# Minibinder variants against a bacterial four helix bundle protein

The target is a four helix bundle protein from bacteria.

Target sequence: MKHHKQLEVWKRSVALAGAIYSVTRGFPPEEKYGLTSQMCRAAVSIASNIAEGAARQTLKEFIHFLHISSGSASELDTQIEIAKLINMGHSENLLKAQQDLSQISRMLKGLIRSLEKRR

Starting binder sequence: SMEEMKELKKKMEELKEEEKDNPIIVAVLDALLYIVNYVMEEEEKGEATEDTEASFRDVVTSFRFFQFFVANQ

Here is the predicted structure of the unmutated complex.
């Protein structure tokens, strides 16, 4: 399989993780162990699970880690919605991150579907 | 550990200099370096948590994947 699709979604996921760390620096200090920590953790997990799956030897294992990555994307999406609801952080930066996340989530689901057809 | 974080940061900076003419590679490394610097700051302030360490481990995994891809282009 060509590596272009998994590398592209991974690159976007890393960029998103950097953006989440940056945006959450603007969150109140009382969220340091709450929403800030949770969002940063979920964002990094998206990229790391793609990388972990890509390092595995079987298609089944790769699909498994992509599902975990997609789960982390859903978690982060909810956390961004919560941040927006309580007017936390800069709304323009949160909106941009959520748009990027939506694209990543669609790419993950498409990649999973494509790989499942090859089973 | 702080020593592992410093070593990882050094490796990322070295790769960034080697690939300085590839803006996509630089952008990815800048994002990873931002996260590593954040984690190192948390360790220095005594505010690091299990999530902070897990994030560092995930950055290590991502960087190893990236190094493999860059080396095999």

All structures and changes in binding described here are computational predictions, not laboratory measurements.

## Trial 1: I35T

I35T, in the binder's second helix, is predicted to be damaging relative to the starting design. The mutation trades a hydrophobic side chain for a smaller, more polar one. Neither version can be placed reliably on the target, so contacts cannot explain the difference. The starting design remains the running best.

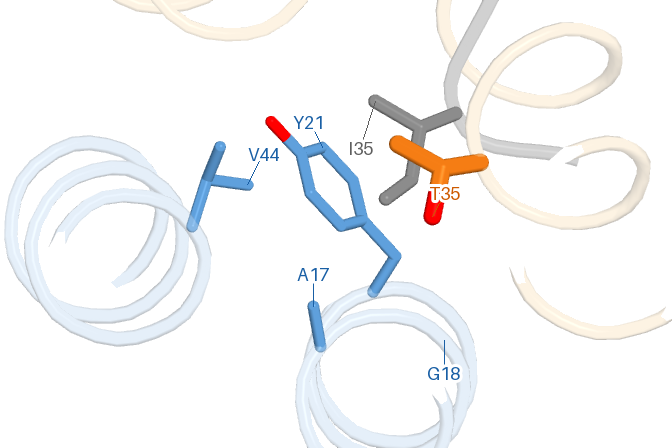
Binder mutation I35T, with the old side chain in gray, the new one in orange, and target residues Ala17, Gly18, Tyr21 and Val44 in blue. Each close-up shows one of several predicted models, with close polar atoms joined by dashes; the text follows the consensus of the predictions, so the two can differ.

## Trial 2: D58V

In the third helix, D58V is also predicted to be damaging. Valine removes a negative charge and the side chain's ability to hydrogen bond. The binder's placement is uncertain both before and after, which leaves the cause open, and Asp58 stays.

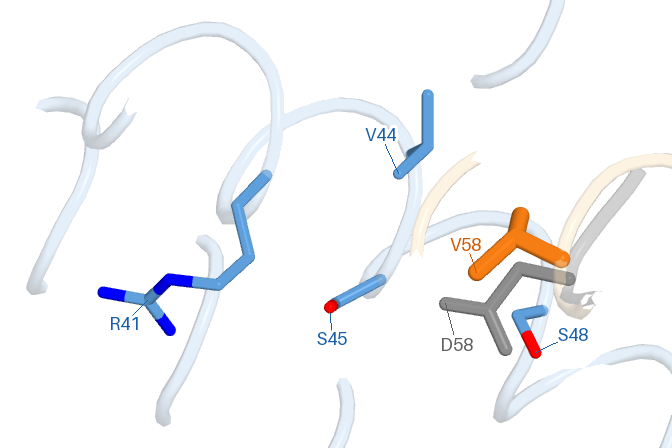
Binder mutation D58V with target residues Arg41, Val44, Ser45 and Ser48.

## Trial 3: F69V

F69V, late in the third helix, is predicted to be advantageous. With Phe69 the binder has no dependable docking arrangement, whereas Val69 rests against target Leu7. A compact aliphatic side chain may fit beside that leucine more easily than an aromatic ring does. The mutation is carried forward.

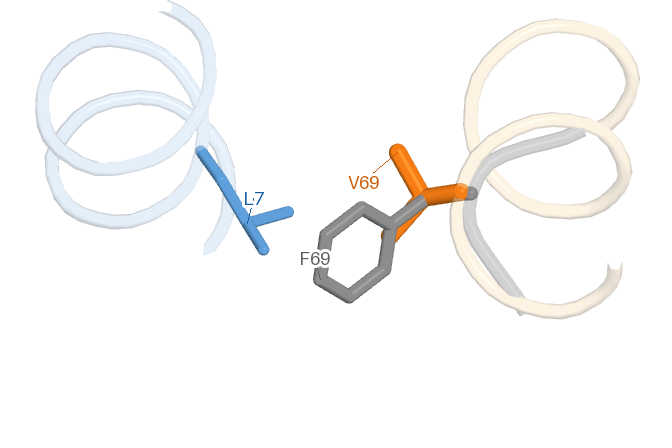
Binder mutation F69V beside target Leu7.

## Trial 4: Y38V

The second-helix mutation Y38V is predicted to be severely damaging. In the running best, binder Tyr38 lies against target Tyr21 and Arg25; with valine, the complex is no longer modelled with confidence. A broad ring can meet both an aromatic neighbor and the flat end of an arginine, and valine is probably too short to do so. Tyr38 is kept.

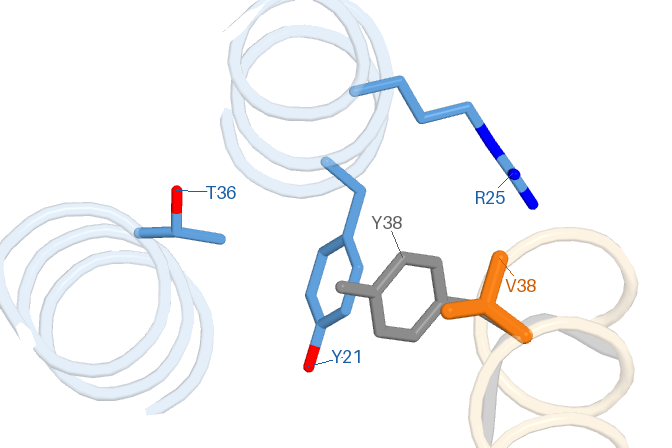
Binder mutation Y38V, overlaid on the earlier design's pose, with target Tyr21, Arg25 and Thr36.

## Trial 5: V69W

V69W is predicted to be damaging, so the running best keeps Val69. Tryptophan still contacts target Leu7, but elsewhere binder Tyr34 loses its hydrogen bond to target Arg25. With both phenylalanine and tryptophan ranking below valine, a reasonable inference is that bulk here disturbs how the binder seats.

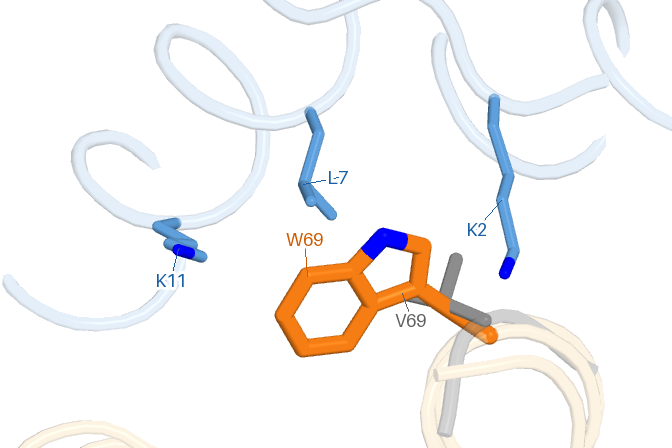
Binder mutation V69W with target Lys2, Leu7 and Lys11.

## Trial 6: A54Q

Lengthening a third-helix side chain with A54Q is predicted to be damaging. Binder Ala54 sits against target Arg41, while the larger glutamine only grazes it. The extra length brings no new interaction, although that alone does not establish why the variant ranks lower. Alanine stays.

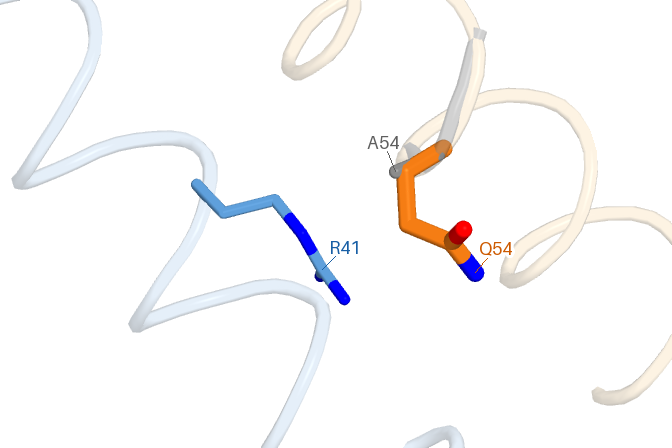
Binder mutation A54Q beside target Arg41.

## Trial 7: I24E

I24E, in the second helix, is predicted to be strongly advantageous. Binder Ile24 simply leans on target Lys11, whereas Glu24 forms a salt bridge with it. Isoleucine offers nothing to a lysine's charged tip, so pairing that charge with a carboxylate is the likely source of the gain. I24E joins F69V in the running best.

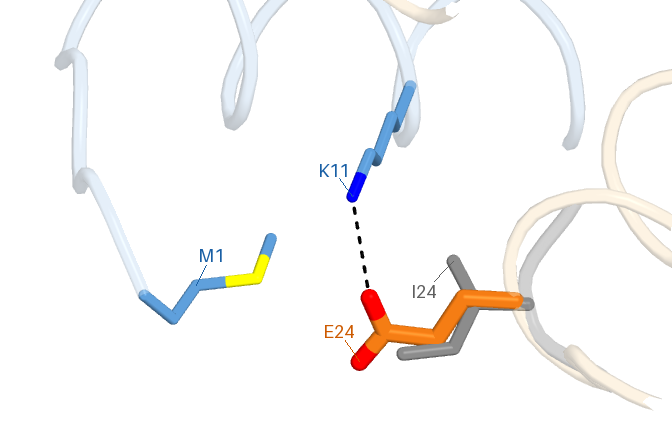
Binder mutation I24E with target Met1 and Lys11.

## Trial 8: I35F

I35F is predicted to be highly damaging. In the running best, binder Ile35 nestles among target Ala17, Tyr21 and Val44, a hydrophobic patch well matched to a branched aliphatic side chain. With phenylalanine, no reliable binding arrangement emerges. The ring is also hydrophobic, so its size or shape is the more plausible problem, and the mutation is dropped.

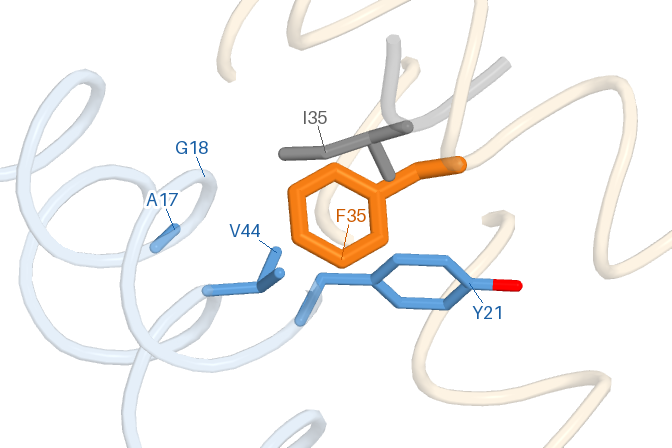
Binder mutation I35F with target Ala17, Gly18, Tyr21 and Val44.

## Trial 9: D58H

The mutation D58H is predicted to be damaging. Binder Asp58 contacts target Val44 and Ser48 and hydrogen bonds to the serine; histidine keeps all this and also reaches target Ser45. Elsewhere, binder Asp51 gains contact with target Ser37 and binder Thr61 with target Ser48, but binder Ser62 loses its hydrogen bond to target Trp10.

That bond, or the negative charge that both histidine and valine remove, may matter more than the added contacts. Asp58 is retained.

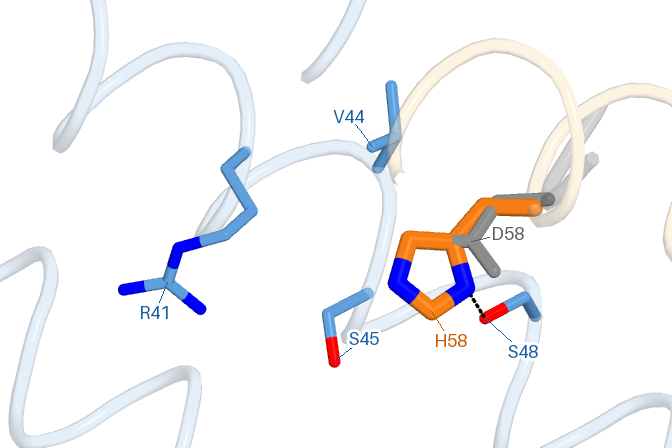
Binder mutation D58H with target Arg41, Val44, Ser45 and Ser48.

## Trial 10: V39L

In the second helix, V39L is predicted to be advantageous by a wide margin. Binder Val39 makes no consistent contact with the target, and Leu39 only brushes target Tyr21. A close approach between like charges, binder Lys45 and target Lys32, also disappears.

So light a touch hardly explains so large a gain. Relief of that repulsion may contribute, as may leucine's greater preference for helices. The running best now carries I24E, V39L and F69V.

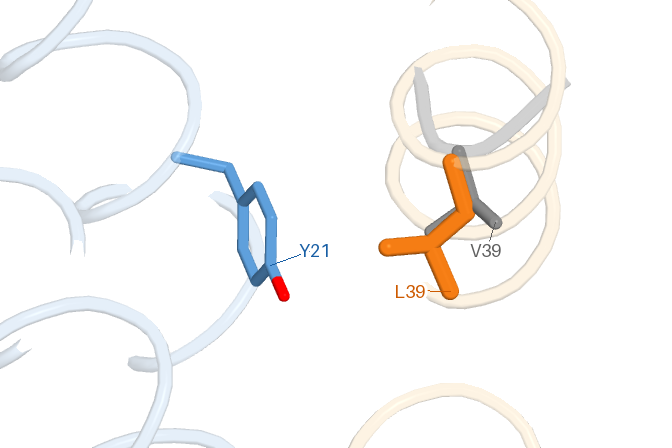
Binder mutation V39L beside target Tyr21.

## Trial 11: S55K

S55K, in the third helix, is predicted to be severely damaging. Binder Ser55 hydrogen bonds to target Arg41. Lysine instead bonds to target Ser37 and stretches along Cys40, Arg41 and Val44. It touches more of the target, but replacing the arginine's hydrogen-bond partner with another positive charge probably outweighs that. Ser55 stays.

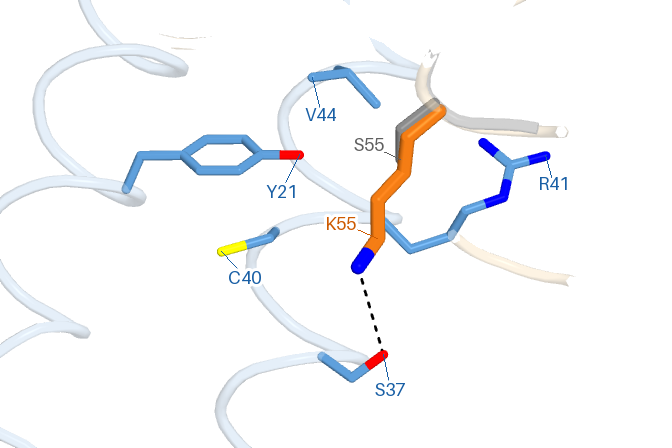
Binder mutation S55K with target Tyr21, Ser37, Cys40, Arg41 and Val44.

## Trial 12: I35V

Trimming the side chain with I35V is predicted to be damaging. Binder Ile35 now reaches target Ala17, Gly18, Tyr21 and Val44, while valine retains only Tyr21. Taken with threonine and phenylalanine, this suggests a close fit that smaller residues underfill and a ring overcrowds. Isoleucine remains in place.

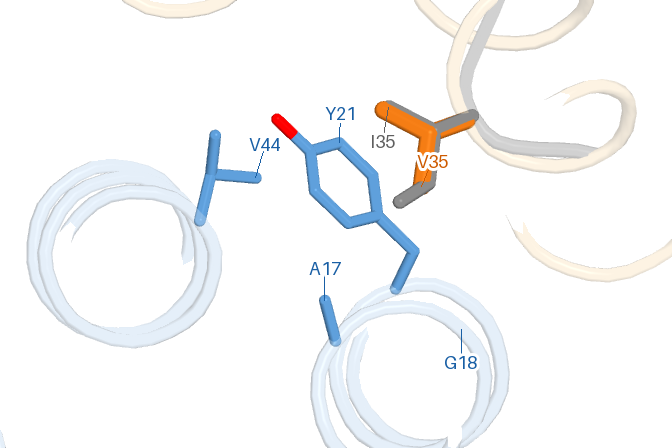
Binder mutation I35V with target Ala17, Gly18, Tyr21 and Val44.

## Trial 13: S62E

The third-helix mutation S62E is predicted to be very damaging. Binder Ser62 sits against target Trp10 and hydrogen bonds to it. The variant docks differently, with Glu62 forming salt bridges to target Lys117 and Arg118. A long, charged side chain apparently suits the spot beside the tryptophan poorly, and the new charge pairs do not compensate. The running best is unchanged.

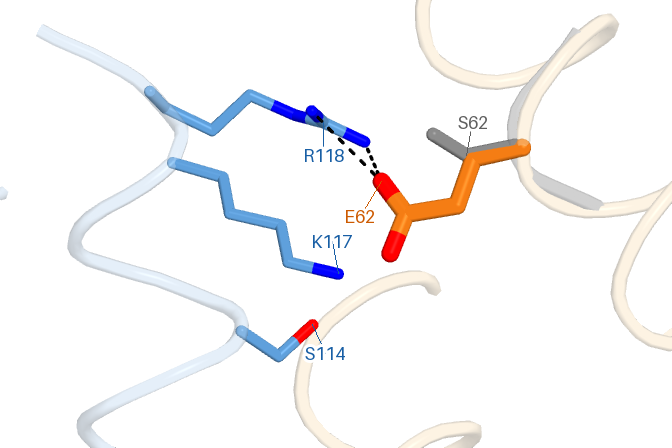
Binder mutation S62E, with the earlier binder overlaid on the variant's pose, near target Ser114, Lys117 and Arg118.

## Trial 14: E47L

E47L, in the loop between the second and third helices, is predicted to be damaging. Binder Glu47 lies against target Lys32, whereas leucine makes only glancing contact with target Tyr33. Binder Ile35 also loses touch with target Val44, and binder Thr61 with target Glu52. An acidic residue near the lysine may help position the binder as a whole. Glu47 is kept.

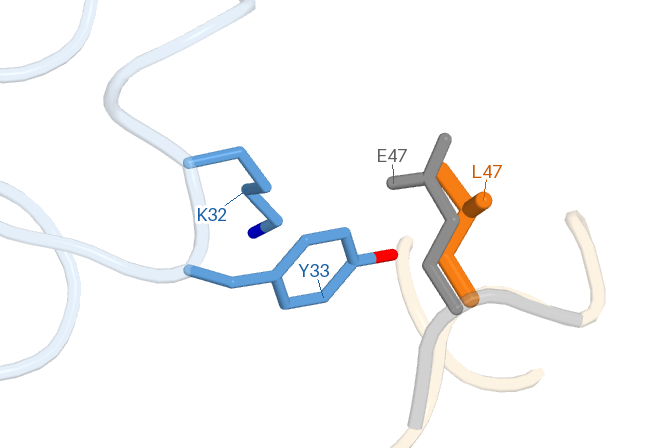
Binder mutation E47L with target Lys32 and Tyr33.

## Trial 15: A54K

A54K is predicted to be tolerated, ranking about level with the running best, and is not carried forward. Lysine only skims target Arg41, where alanine sits snugly, while binder Leu39 settles more fully against target Tyr21. Glutamine loosens the same arginine contact and fares worse, so the local contacts do not explain the differing outcomes.

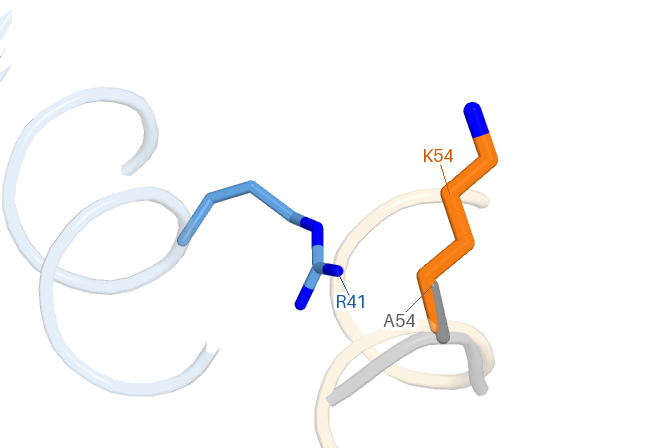
Binder mutation A54K beside target Arg41.

## Trial 16: V28T

In the second helix, V28T is predicted to be neutral. Valine and threonine both rest against target Trp10. They have nearly the same branched shape, which suggests that this contact can accept a hydroxyl in place of a methyl group. With no clear gain, the binder keeps Val28.

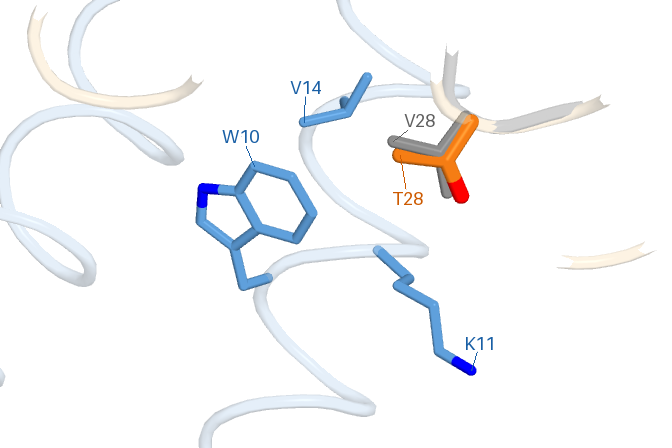
Binder mutation V28T with target Trp10, Lys11 and Val14.

## Trial 17: Y38D

Y38D is predicted to be strongly damaging. Binder Tyr38 covers target Tyr21 and Arg25, but aspartate holds no lasting contact with the target, even though its charge could in principle complement the arginine. As with valine, loss of the ring's reach and flat surface is the likely cause. Tyrosine stays.

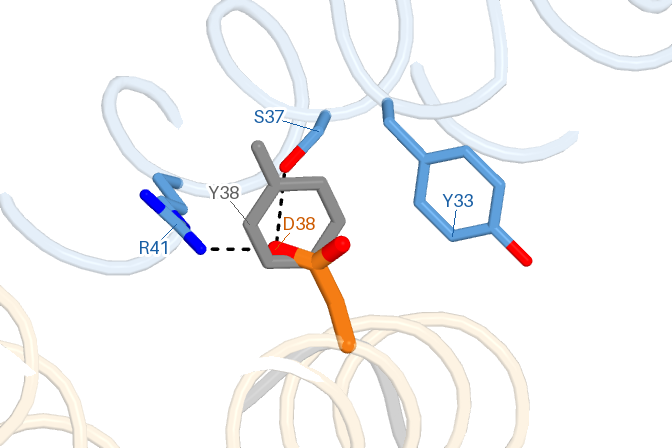
Binder mutation Y38D, with the earlier binder overlaid on the variant's pose, near target Tyr33, Ser37 and Arg41.

## Trial 18: Y34F

Removing a second-helix hydroxyl with Y34F is predicted to be tolerated, with essentially no change in rank. Phenylalanine preserves the ring's contacts with target Tyr21 and Ser22 but gives up the hydrogen bond to target Arg25. That bond therefore seems to add little by itself. The running best retains Tyr34.

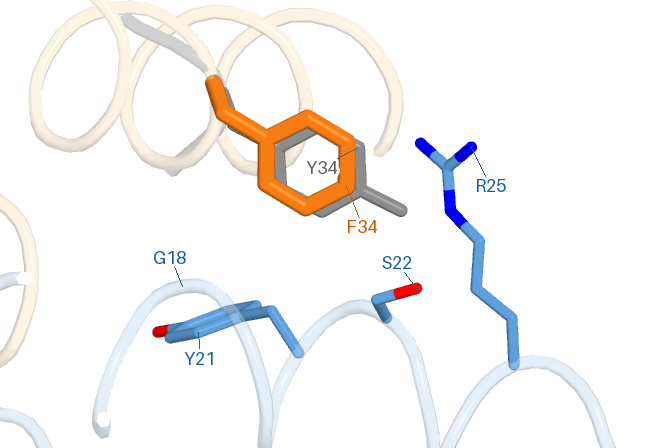
Binder mutation Y34F with target Gly18, Tyr21, Ser22 and Arg25.

## Trial 19: S62V

S62V is predicted to be severely damaging and is not kept. Valine still touches target Trp10 and adds target Ala47 and Ser48, but it cannot make serine's hydrogen bond to the tryptophan. Binder Ile35, Thr61 and Phe65 also lose contact with target Val44, Glu52 and Leu7, respectively. Together with the glutamate result, this points to a need for a small hydrogen-bonding side chain.

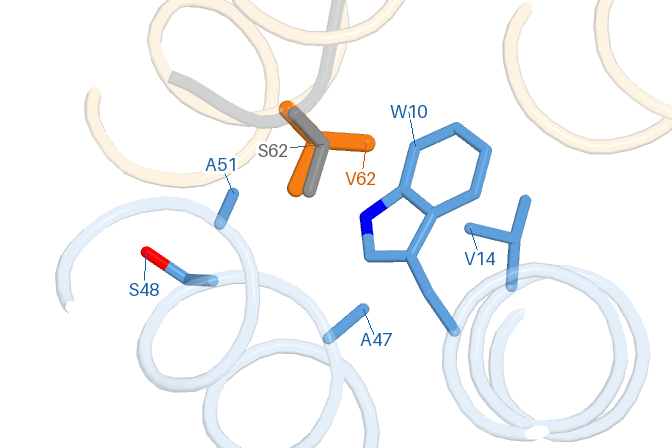
Binder mutation S62V with target Trp10, Val14, Ala47, Ser48 and Ala51.

## Final design: I24E, V39L and F69V

The best design overall combines I24E, V39L and F69V. It ranks far above the start in predicted binding, and its interface is modelled with confidence.

Final binder sequence: SMEEMKELKKKMEELKEEEKDNPEIVAVLDALLYIVNYLMEEEEKGEATEDTEASFRDVVTSFRFFQFVVANQ

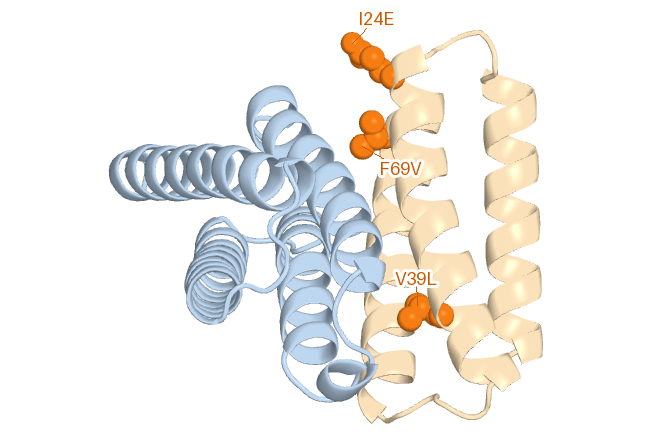
The whole final complex, with the target in pale blue, the binder in pale orange, and the side chains that differ from the start as orange spheres.

## What this target wants from a binder

The predictions favor closely fitted hydrophobic contacts along the binder's second helix. Isoleucine at position 35 suits the target patch of Ala17, Gly18, Tyr21 and Val44, and tyrosine at 38 spans target Tyr21 and Arg25. Leucine is preferred to valine at 39, despite its slight contact. Binder position 34 accepts tyrosine or phenylalanine, and 28 accepts valine or threonine.

On the third helix, they favor short polar side chains with specific partners: binder Ser55 with target Arg41, binder Ser62 with target Trp10, and binder Asp58 with target Ser48 and, through a salt bridge in the final model, Arg41. A compact hydrophobic residue at binder position 69 suits target Leu7. Binder Phe65 and Phe66 also contact target Trp10, although no trial tests them.

Acidic residues are favored opposite target Lys11 and Lys32, which meet binder Glu24 and Glu47, respectively. The final model also has untested salt bridges from binder Glu41 to target Arg25 and from binder Glu42 to target Lys32.

On the binder, the predictions argue against aromatic bulk at 35 or 69, smaller side chains at 35 or 38, glutamine at 54, lysine at 55, loss of the acids at 47 or 58, and replacement of Ser62. Touching more of the target is no assurance of better predicted binding when a well-placed polar interaction is lost in exchange.